Redesigning a minibinder against an ankyrin repeat domain-containing protein

One arginine stands out on the surface this binder covers: a positive charge on a helix that otherwise offers mostly leucine, isoleucine and alanine to a partner. The protein that carries it is an ankyrin repeat domain-containing protein from Burkholderiaceae, and the sequence used here may be only one domain of it.

Target sequence: MTQTNASTAKPKRKRYYPNLYQAIDHRDISEVHRLLKKPEVLAAINEHTGVGPNHTPLLCAASSLWFEACKAIIEAGGDPMETNRDGLNAVAIARTVKWGVFKPEREACREQLAGYVSEWEAAKIRKELAPLLQAASEPVVQRARRRL

The binder is a minibinder of 94 residues, built largely from helices.

Starting binder sequence: GAEEQIIRVFRRVLKELERRAKALKEGEELIARRNNGGAKAVEQIIKEILENYPLSESARKILRRFKKRAKQAAEIIAKAGKGDFTAARAVKNQ

Folding the sequences together gives this model.
């Protein structure tokens, strides 16, 4: 007797994937989130495969036109400036990859990722400036003398 | 000091931004596909700093120049991102 199966459509069984690449290939967002909690995955988040197009997990998600995964990977430390063997970063891949089947959510990813990476770059600049701006705003404790 | 380091950050960022704008102006197809999406943000961040932080007048003068440069570069990058390389080529005589 088959149990737990609903109606006429067979429910997908929960799968546990060994790495981000397989979770991305199967577009399983819950597995992407689960894997991103693992310290060994985070430590390797920007490692390139060394084969094929030489992607990182972020570049694979971008080539799949999957914004939700791209965002999750970037928030976990994936670097949107990493490039594949052809010198394309995630935004460039998302803007150029071709799919034979039109899907609106995939097409939306091309500009969603560009917008998100723009915000990421701005946040990085602001983070670098924050301690400097705070130091420049405080009452001067001691000014360094300038060399003539 | 802190003001000199702020200026160094923006000098580094602007050098890169202007290098991207120059490459796009020269029709670099690969660069046009990449989103160097911090371009508009640099001008806005400088504007916010000038409005909200008590910097010396010498630092403000430098940052005003950097703000103008950031705006020019962002316009080139935005037009190239839309595939309009004609406007990018018009900026060569400075």
């Amino acid at each position: 007797m088959t149990q737990t199966n609903a109606s006429t459509a067979k429910p997908k069984r929960k799968r546990y994937y060994p790495n981000l690449y397989q979770a991305i290939d199967h577009r399983d967002i819950s597995e992407v989130h689960r894997l991103l909690k693992k310290p060994e995955v985070l430590a390797a988040i920007n490692e390139h495969t060394g084969v094929g197009p030489n992607h990182t997990p972020l570049l694979c998600a971008a080539s799949s036109l999957w914004f939700e995964a791209c965002k999750a990977i970037i928030e976990a430390g994936g670097d949107p400036m990493e490039t594949n063997r052809d010198g394309l970063n995630a935004v460039a891949i998302a803007r150029t990859v071709k799919w034979g089947v039109f899907k609106p959510e995939r097409e939306a990813c091309r500009e969603q990722l560009a917008g998100y990476v723009s915000e990421w770059e701005a946040a990085k600049i602001r983070k670098e400036l924050a301690p400097l701006l705070q130091a420049a705003s405080e009452p001067v404790v001691q000014r360094a003398r300038r060399r003539l | 000091g802190a003001e000199e380091q702020i200026i160094r950050v923006f000098r580094r960022v602007l050098k890169e931004l202007e290098r991207r704008a120059k490459a796009l102006k020269e029709g670099e197809e690969l660069i046009a596909r990449r989103n160097n999406g911090g371009a508009k943000a640099v001008e806005q961040i400088i504007k916010e700093i000038l409005e909200n932080y008590p910097l010396s007048e010498s630092a403000r003068k430098i940052l005003r120049r950097f703000k103008k440069r950031a705006k020019q570069a962002a316009e080139i990058i935005a037009k190239a991102g839309k595939g309009d390389f004609t406007a990018a080529r018009a900026v060569k005589n400075q």

The arginine is target Arg126. In the starting model, the binder's second helix meets it twice: Ile45 rests against it and Glu48 forms a salt bridge with it. The binder's first helix runs along the greasy part of the same surface, where Ile6, Val9 and Phe10 cover target Leu129 and its neighbours Leu132 and Leu133. Arg12 and Arg20 of the binder pair with target Glu128 and Glu121. At the other end, binder Asn35 reaches target Val91 and Ala114. All of these structures are models, and every verdict on binding below is a prediction drawn from the modelled interface, not a measurement. Each mutant is compared with the template, the best design so far.

The first mutant carries Ile6Leu, in the binder's first helix. Ile6 touches target Leu129, Leu132 and Leu133. The Ile6Leu variant binds the target about equally, probably, so the template stays as it is. Leu6 keeps Leu129 and Leu133 but loses Leu132, and binder Pro54 lets go of target Ser137. The likely reason for the small effect is that leucine is as large and as hydrophobic as isoleucine.

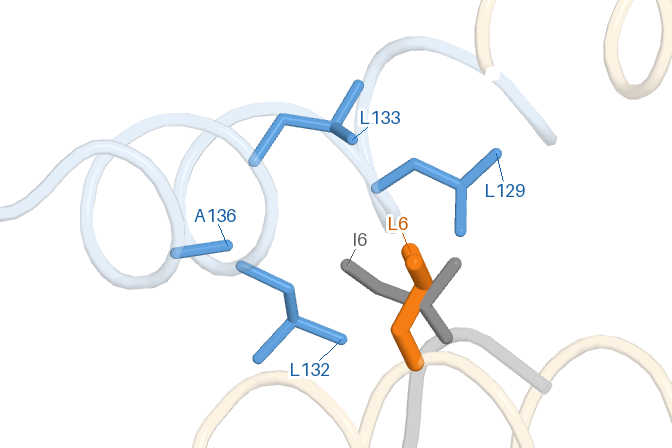
Close-up of Ile6Leu, with the old side chain in gray, the new one in orange and target residues Leu129, Leu132, Leu133 and Ala136 in blue. Each close-up shows one of several predicted models, with close polar atoms joined by dashes; some don't hold up in repeat predictions, and the text doesn't count them.

The next mutant changes the same residue, this time by Ile6Val, and the same three target leucines are at stake. Binding of the target by this binder after Ile6Val deteriorates, by prediction, and the template is kept. Val6 still meets Leu129 and Leu132 but no longer Leu133. Farther away, binder Gly38 and Ala41 lose their contacts with target Glu121 and Ala122. Valine is smaller than isoleucine, so it probably covers less of the greasy surface.

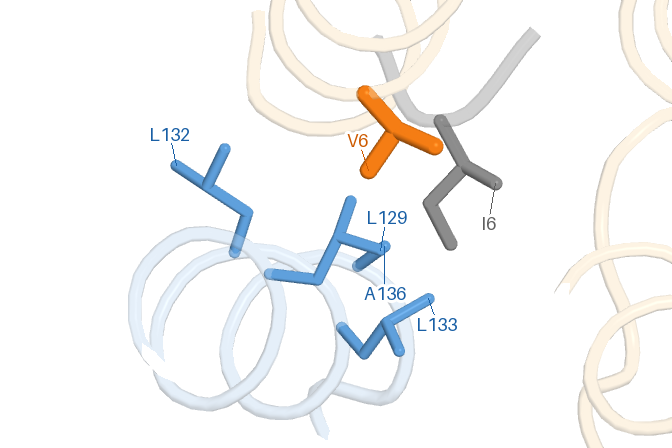
Close-up of Ile6Val beside target residues Leu129, Leu132, Leu133 and Ala136.

The third mutant combines Arg12Tyr/Asn35Val/Ile49Phe. Arg12, in the first helix, forms a salt bridge with target Glu128. In the second helix, Asn35 touches Val91 and its side chain hydrogen-bonds to the backbone of Ala114, while Ile49 contacts Leu133. If Arg12Tyr/Asn35Val/Ile49Phe is engineered into this binder, the target will probably find it a much looser partner, and the template does not change. The model gives no reliable placement for this mutant, so its new contacts are unknown. Valine cannot make the hydrogen bond of Asn35, which may contribute, but the three substitutions are not separated.

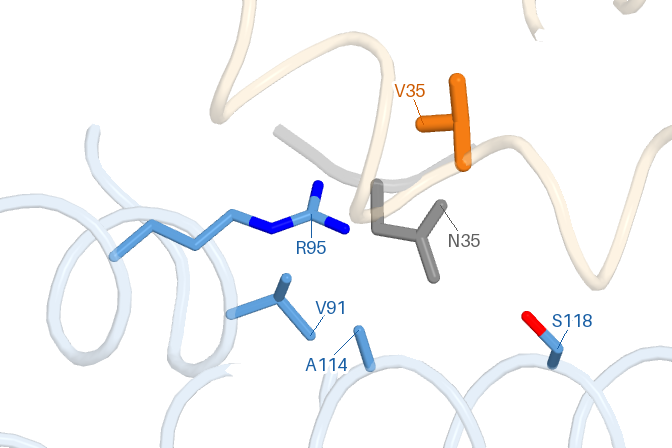
Close-up of Asn35Val, laid onto the earlier design's pose, with target residues Val91, Arg95, Ala114 and Ser118.

Next comes Gln5Lys/Ala21Leu/Gly37Lys. Gln5 lies against target Leu132, Ala21 has no lasting contact with the target, and Gly37, in the second helix, only grazes Ser118. The binder bearing Gln5Lys/Ala21Leu/Gly37Lys sticks to the target as well as the template does, according to the prediction, and is not carried forward. Lys5 still touches Leu132, and Leu21 still touches nothing. The backbone of Lys37 now hydrogen-bonds to Ser118, as does that of Gly38, which gives up its bond to Glu121. Ala41 also loses Ala122. Gains and losses seem roughly to cancel.

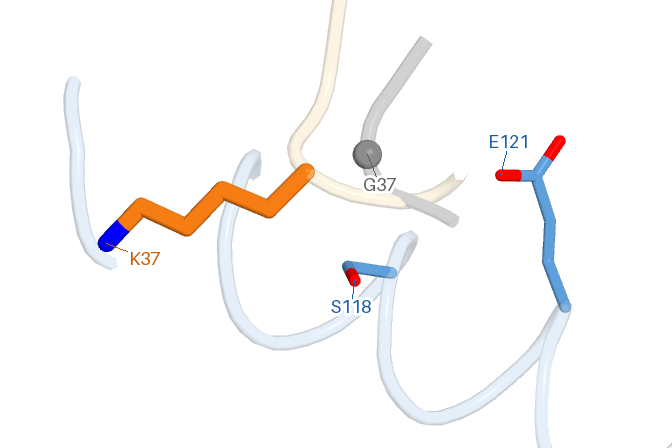
Close-up of Gly37Lys with target residues Ser118 and Glu121.

Val9Ile falls in the middle of the first helix, where Val9 contacts target Glu128 and Leu129. The Val9Ile variant binds the target worse, probably, and the template stands. Ile9 touches the same two residues, so the contacts do not explain the loss. The extra bulk may simply fit less well here.

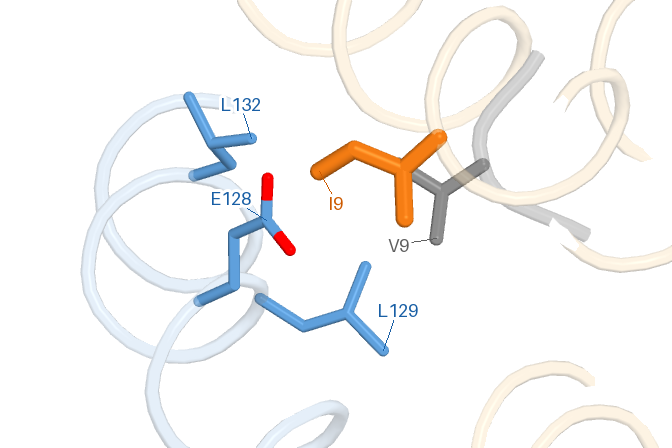
Close-up of Val9Ile with target residues Glu128, Leu129 and Leu132.

Ile45Glu returns to the distinctive arginine. Ile45, in the second helix, lies against target Ile125 and Arg126. Binding of the target by this binder after Ile45Glu deteriorates badly, by prediction, and the template is retained. Glu45 still touches both residues and even adds a salt bridge with Arg126, while Pro54 loses Ser137. The new charge pair evidently does not pay for itself in the model, perhaps because a charged side chain now sits against hydrophobic Ile125.

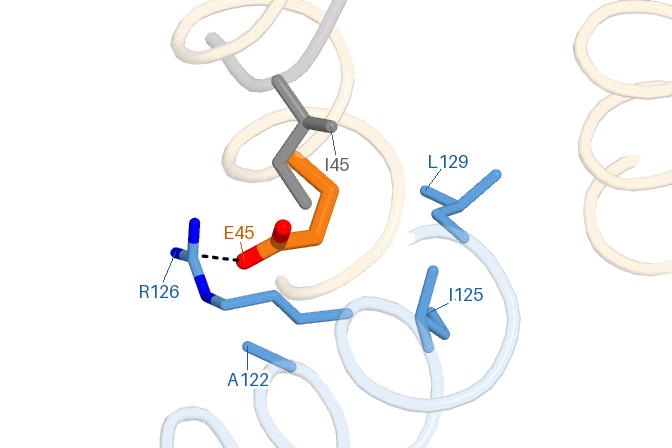
Close-up of Ile45Glu with target residues Ala122, Ile125, Arg126 and Leu129.

Gly38Leu is a substitution in the second helix, at a residue whose only contact is a backbone hydrogen bond to target Glu121. If Gly38Leu is engineered into this binder, the target will probably find it a tighter partner, and this mutant becomes the template. Leu38 lies against Glu121 and Ala122. Nearby, Ala32 gains contact with Ala92 and a backbone hydrogen bond to Arg95, and the Arg33 side chain bonds to the backbone of Gly87. Ala41 loses Ala122, and Ile45 loses Ile125. The gain may come from a hydrophobic side chain where glycine had none, though the neighbours shift too.

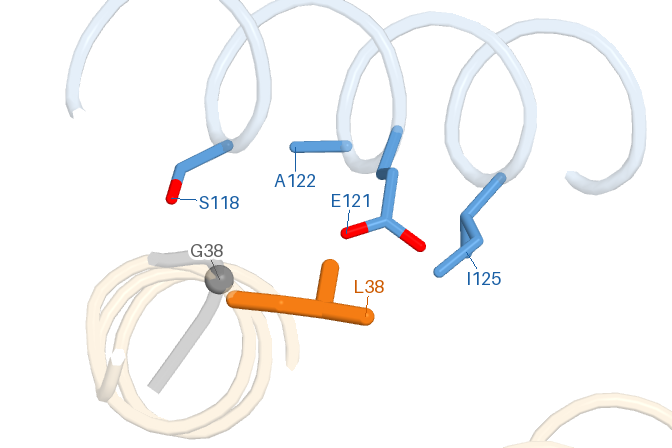
Close-up of Gly38Leu with target residues Ser118, Glu121, Ala122 and Ile125.

Gln5Ile goes into the new template, near the start of the first helix, where Gln5 touches target Leu132. The binder bearing Gln5Ile sticks to the target as well as the template does, by prediction, and the template stays. Ile5 meets the same leucine. With just one contact, this position probably has little influence.

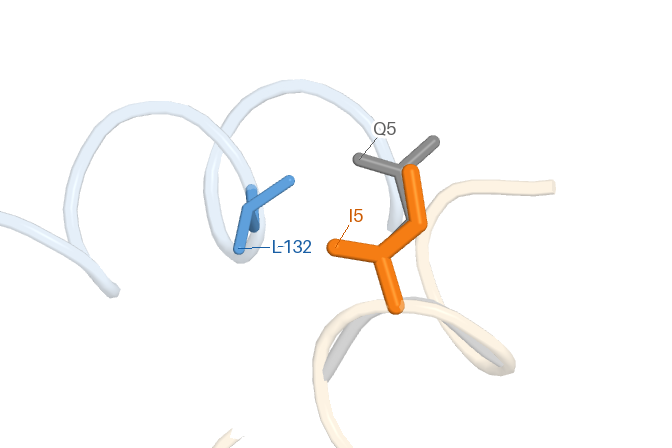
Close-up of Gln5Ile with target residue Leu132.

The following mutant joins Glu3Thr/Arg20Ala/Arg34Asn. Glu3 makes no lasting contact, Arg20 forms a salt bridge with target Glu121, and the backbone of Arg34, in the second helix, hydrogen-bonds to Arg95. The Glu3Thr/Arg20Ala/Arg34Asn variant binds the target much worse, probably, and is dropped. Thr3 and Asn34 only graze Ala136 and Val91, and Ala20 touches nothing. Ala32 and Arg33 lose their contacts with Ala92, Arg95 and Gly87, while Ala2 gains Leu132. The lost charge pair with Glu121 is a plausible factor, but the blame cannot be divided.

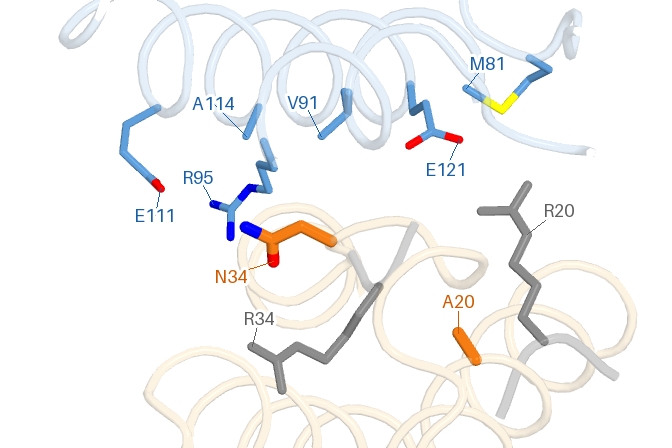
Close-up of Arg34Asn and Arg20Ala with target residues Met81, Val91, Arg95, Glu111, Ala114 and Glu121.

Arg34Gln alters position 34 alone, where the template's arginine offers its backbone hydrogen bond to target Arg95. Binding of the target by this binder after Arg34Gln improves, by prediction, and the mutant becomes the template. Gln34 contacts Val91 and Ala114, and its backbone bonds to Ser118. The whole pose shifts: Gly27 now makes a backbone hydrogen bond to Arg95 and Leu30 reaches Val91 and Arg95, while Ala32 and Arg33 lose the contacts they had gained with Leu38. Glutamine is probably long enough to lie along Val91 and Ala114 while bringing no extra positive charge near Arg95.

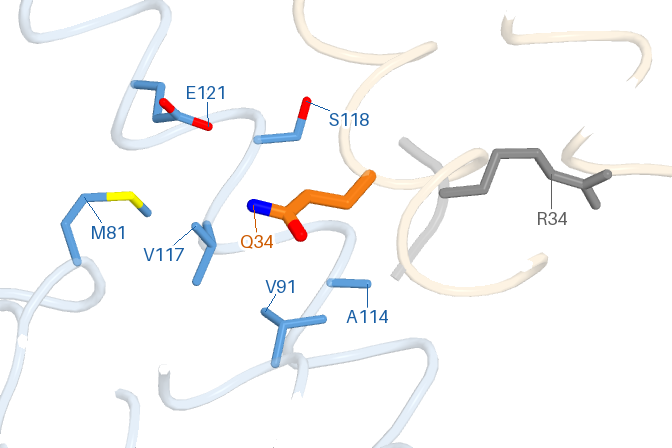
Close-up of Arg34Gln, with the old binder laid onto the new pose, and target residues Met81, Val91, Ala114, Val117, Ser118 and Glu121.

Val42Trp affects a second-helix residue that only grazes target Ile125. If Val42Trp is engineered into this binder, the target will probably find it a much looser partner, so the template remains. Trp42 has no lasting contact at all. Gly27 loses its bond to Arg95 and Leu38 loses Ala122, although Ala41 and Ile45 regain Ala122 and Ile125. The large ring system is probably too bulky for this spot.

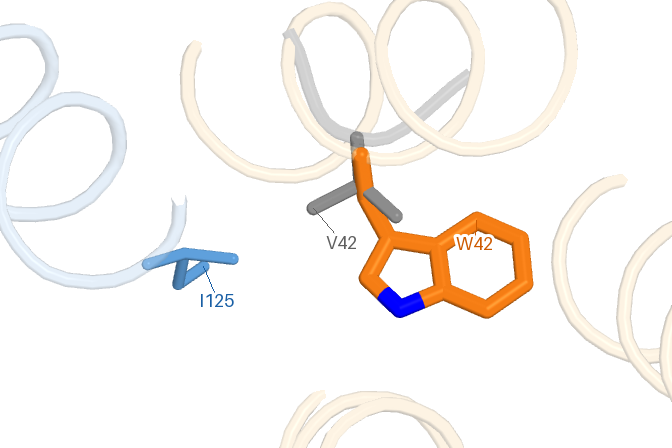
Close-up of Val42Trp with target residue Ile125.

Val13Ile/Gly37Lys/Ile77Phe spans all three helices. Val13 touches target Ile125, Gly37 grazes Ser118, and Ile77, in the third helix, does not reach the target. The binder bearing Val13Ile/Gly37Lys/Ile77Phe sticks to the target better than the template does, by prediction, and replaces it. Ile13 keeps Ile125 and Phe77 still touches nothing. Lys37 now lies against Ser118 and Glu119 and forms a salt bridge with Glu119, and Glu28 gains contact with Arg95. The new pairing of opposite charges is a likely contributor, but no mutant isolates it.

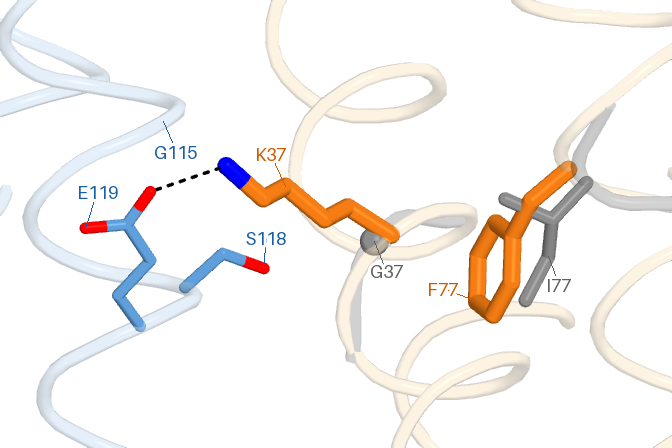
Close-up of Gly37Lys and Ile77Phe with target residues Gly115, Ser118 and Glu119.

Tyr53Ser changes a loop residue that rests against target Leu133. The Tyr53Ser variant binds the target about equally, probably, and the template is unchanged. Ser53 only grazes Leu133. The aromatic contact at this edge of the interface seems to add little.

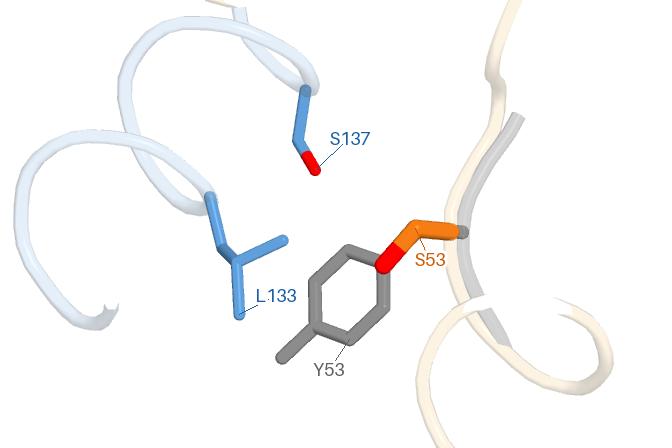
Close-up of Tyr53Ser with target residues Leu133 and Ser137.

Tyr53Phe tests the same loop position and the same contact with Leu133. Binding of the target by this binder after Tyr53Phe remains comparable, by prediction, and the template stays. Phe53 keeps Leu133, so the tyrosine hydroxyl appears dispensable.

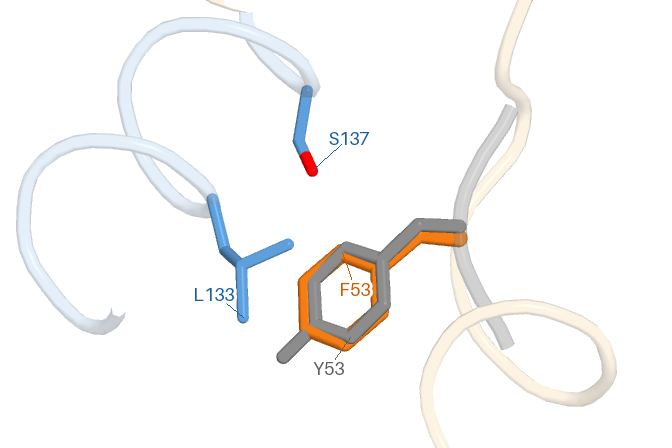
Close-up of Tyr53Phe with target residues Leu133 and Ser137.

Arg12Ala/Ile13Val/Pro54Ala removes the salt bridge partner of target Glu128, trims the residue facing Ile125, and changes a loop proline that grazes Ala136 and Ser137. If Arg12Ala/Ile13Val/Pro54Ala is engineered into this binder, the target will probably find it an unchanged partner, and the template is kept. Val13 still touches Ile125, while Ala12 and Ala54 touch nothing lasting. The Glu128 salt bridge may be worth little, though a compensating effect within the set cannot be excluded.

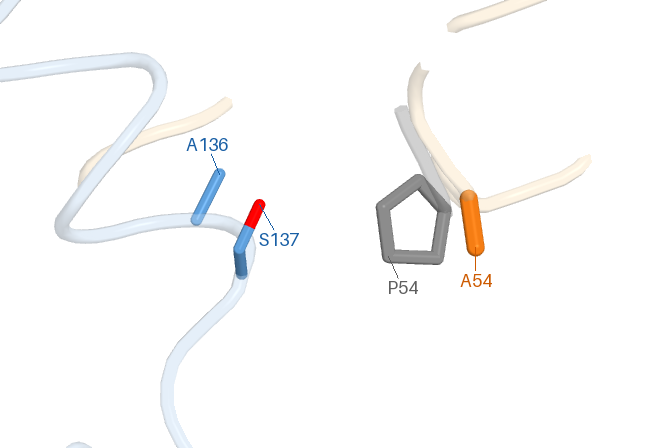
Close-up of Pro54Ala with target residues Ala136 and Ser137.

Leu38Ala trims the second-helix leucine that lies against target Glu121 and Ala122. The binder bearing Leu38Ala sticks to the target as well as the template does, by prediction, and is not carried forward. Ala38 only grazes Ser118 and Glu121, but Ile45 regains Ile125, which may offset the loss.

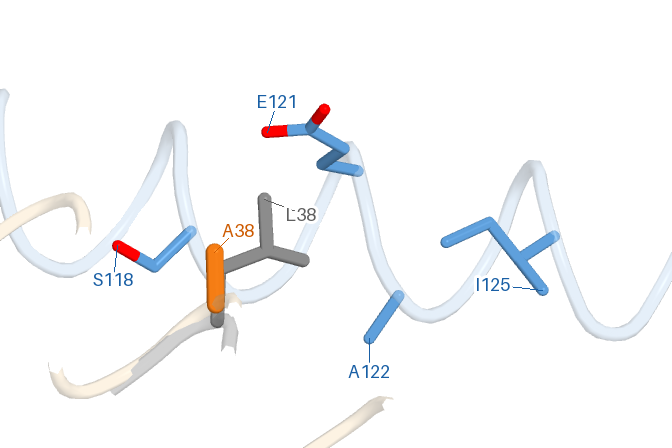
Close-up of Leu38Ala with target residues Ser118, Glu121, Ala122 and Ile125.

The best design of the series is therefore the mutant that added Val13Ile/Gly37Lys/Ile77Phe to Gly38Leu and Arg34Gln. It is predicted to bind much better than the starting binder.

Final binder sequence: GAEEQIIRVFRRILKELERRAKALKEGEELIARQNNKLAKAVEQIIKEILENYPLSESARKILRRFKKRAKQAAEIFAKAGKGDFTAARAVKNQ

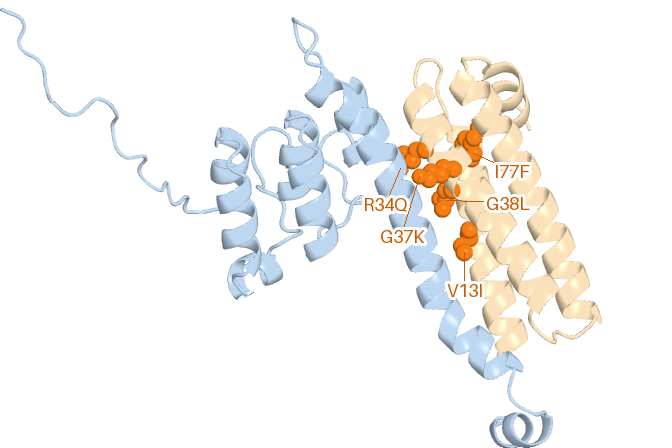
The whole final complex, with the target in pale blue, the binder in pale orange and the side chains that differ from the start as orange spheres.

What the predictions favor for this target is a hydrophobic first helix against Leu129, Leu132 and Leu133. Position 6 wants isoleucine or leucine rather than the smaller valine, and position 9 prefers valine to isoleucine. Position 5 is tolerant. On the second helix, position 45 should stay hydrophobic beside Ile125 and Arg126, since a glutamate there is costly even when it pairs with the arginine, and position 42 should not take a tryptophan. Position 34 favors glutamine over arginine. Position 38 gains from leucine over glycine in the early template, yet alanine serves as well in the final one, so a large side chain is not essential there. Lysine at 37, facing Glu119, is promising but never isolated, and keeping Arg20 opposite Glu121 and Asn35 near Ala114 is prudent for the same uncertain reason. Position 53 accepts tyrosine, phenylalanine or serine, so effort is better spent elsewhere.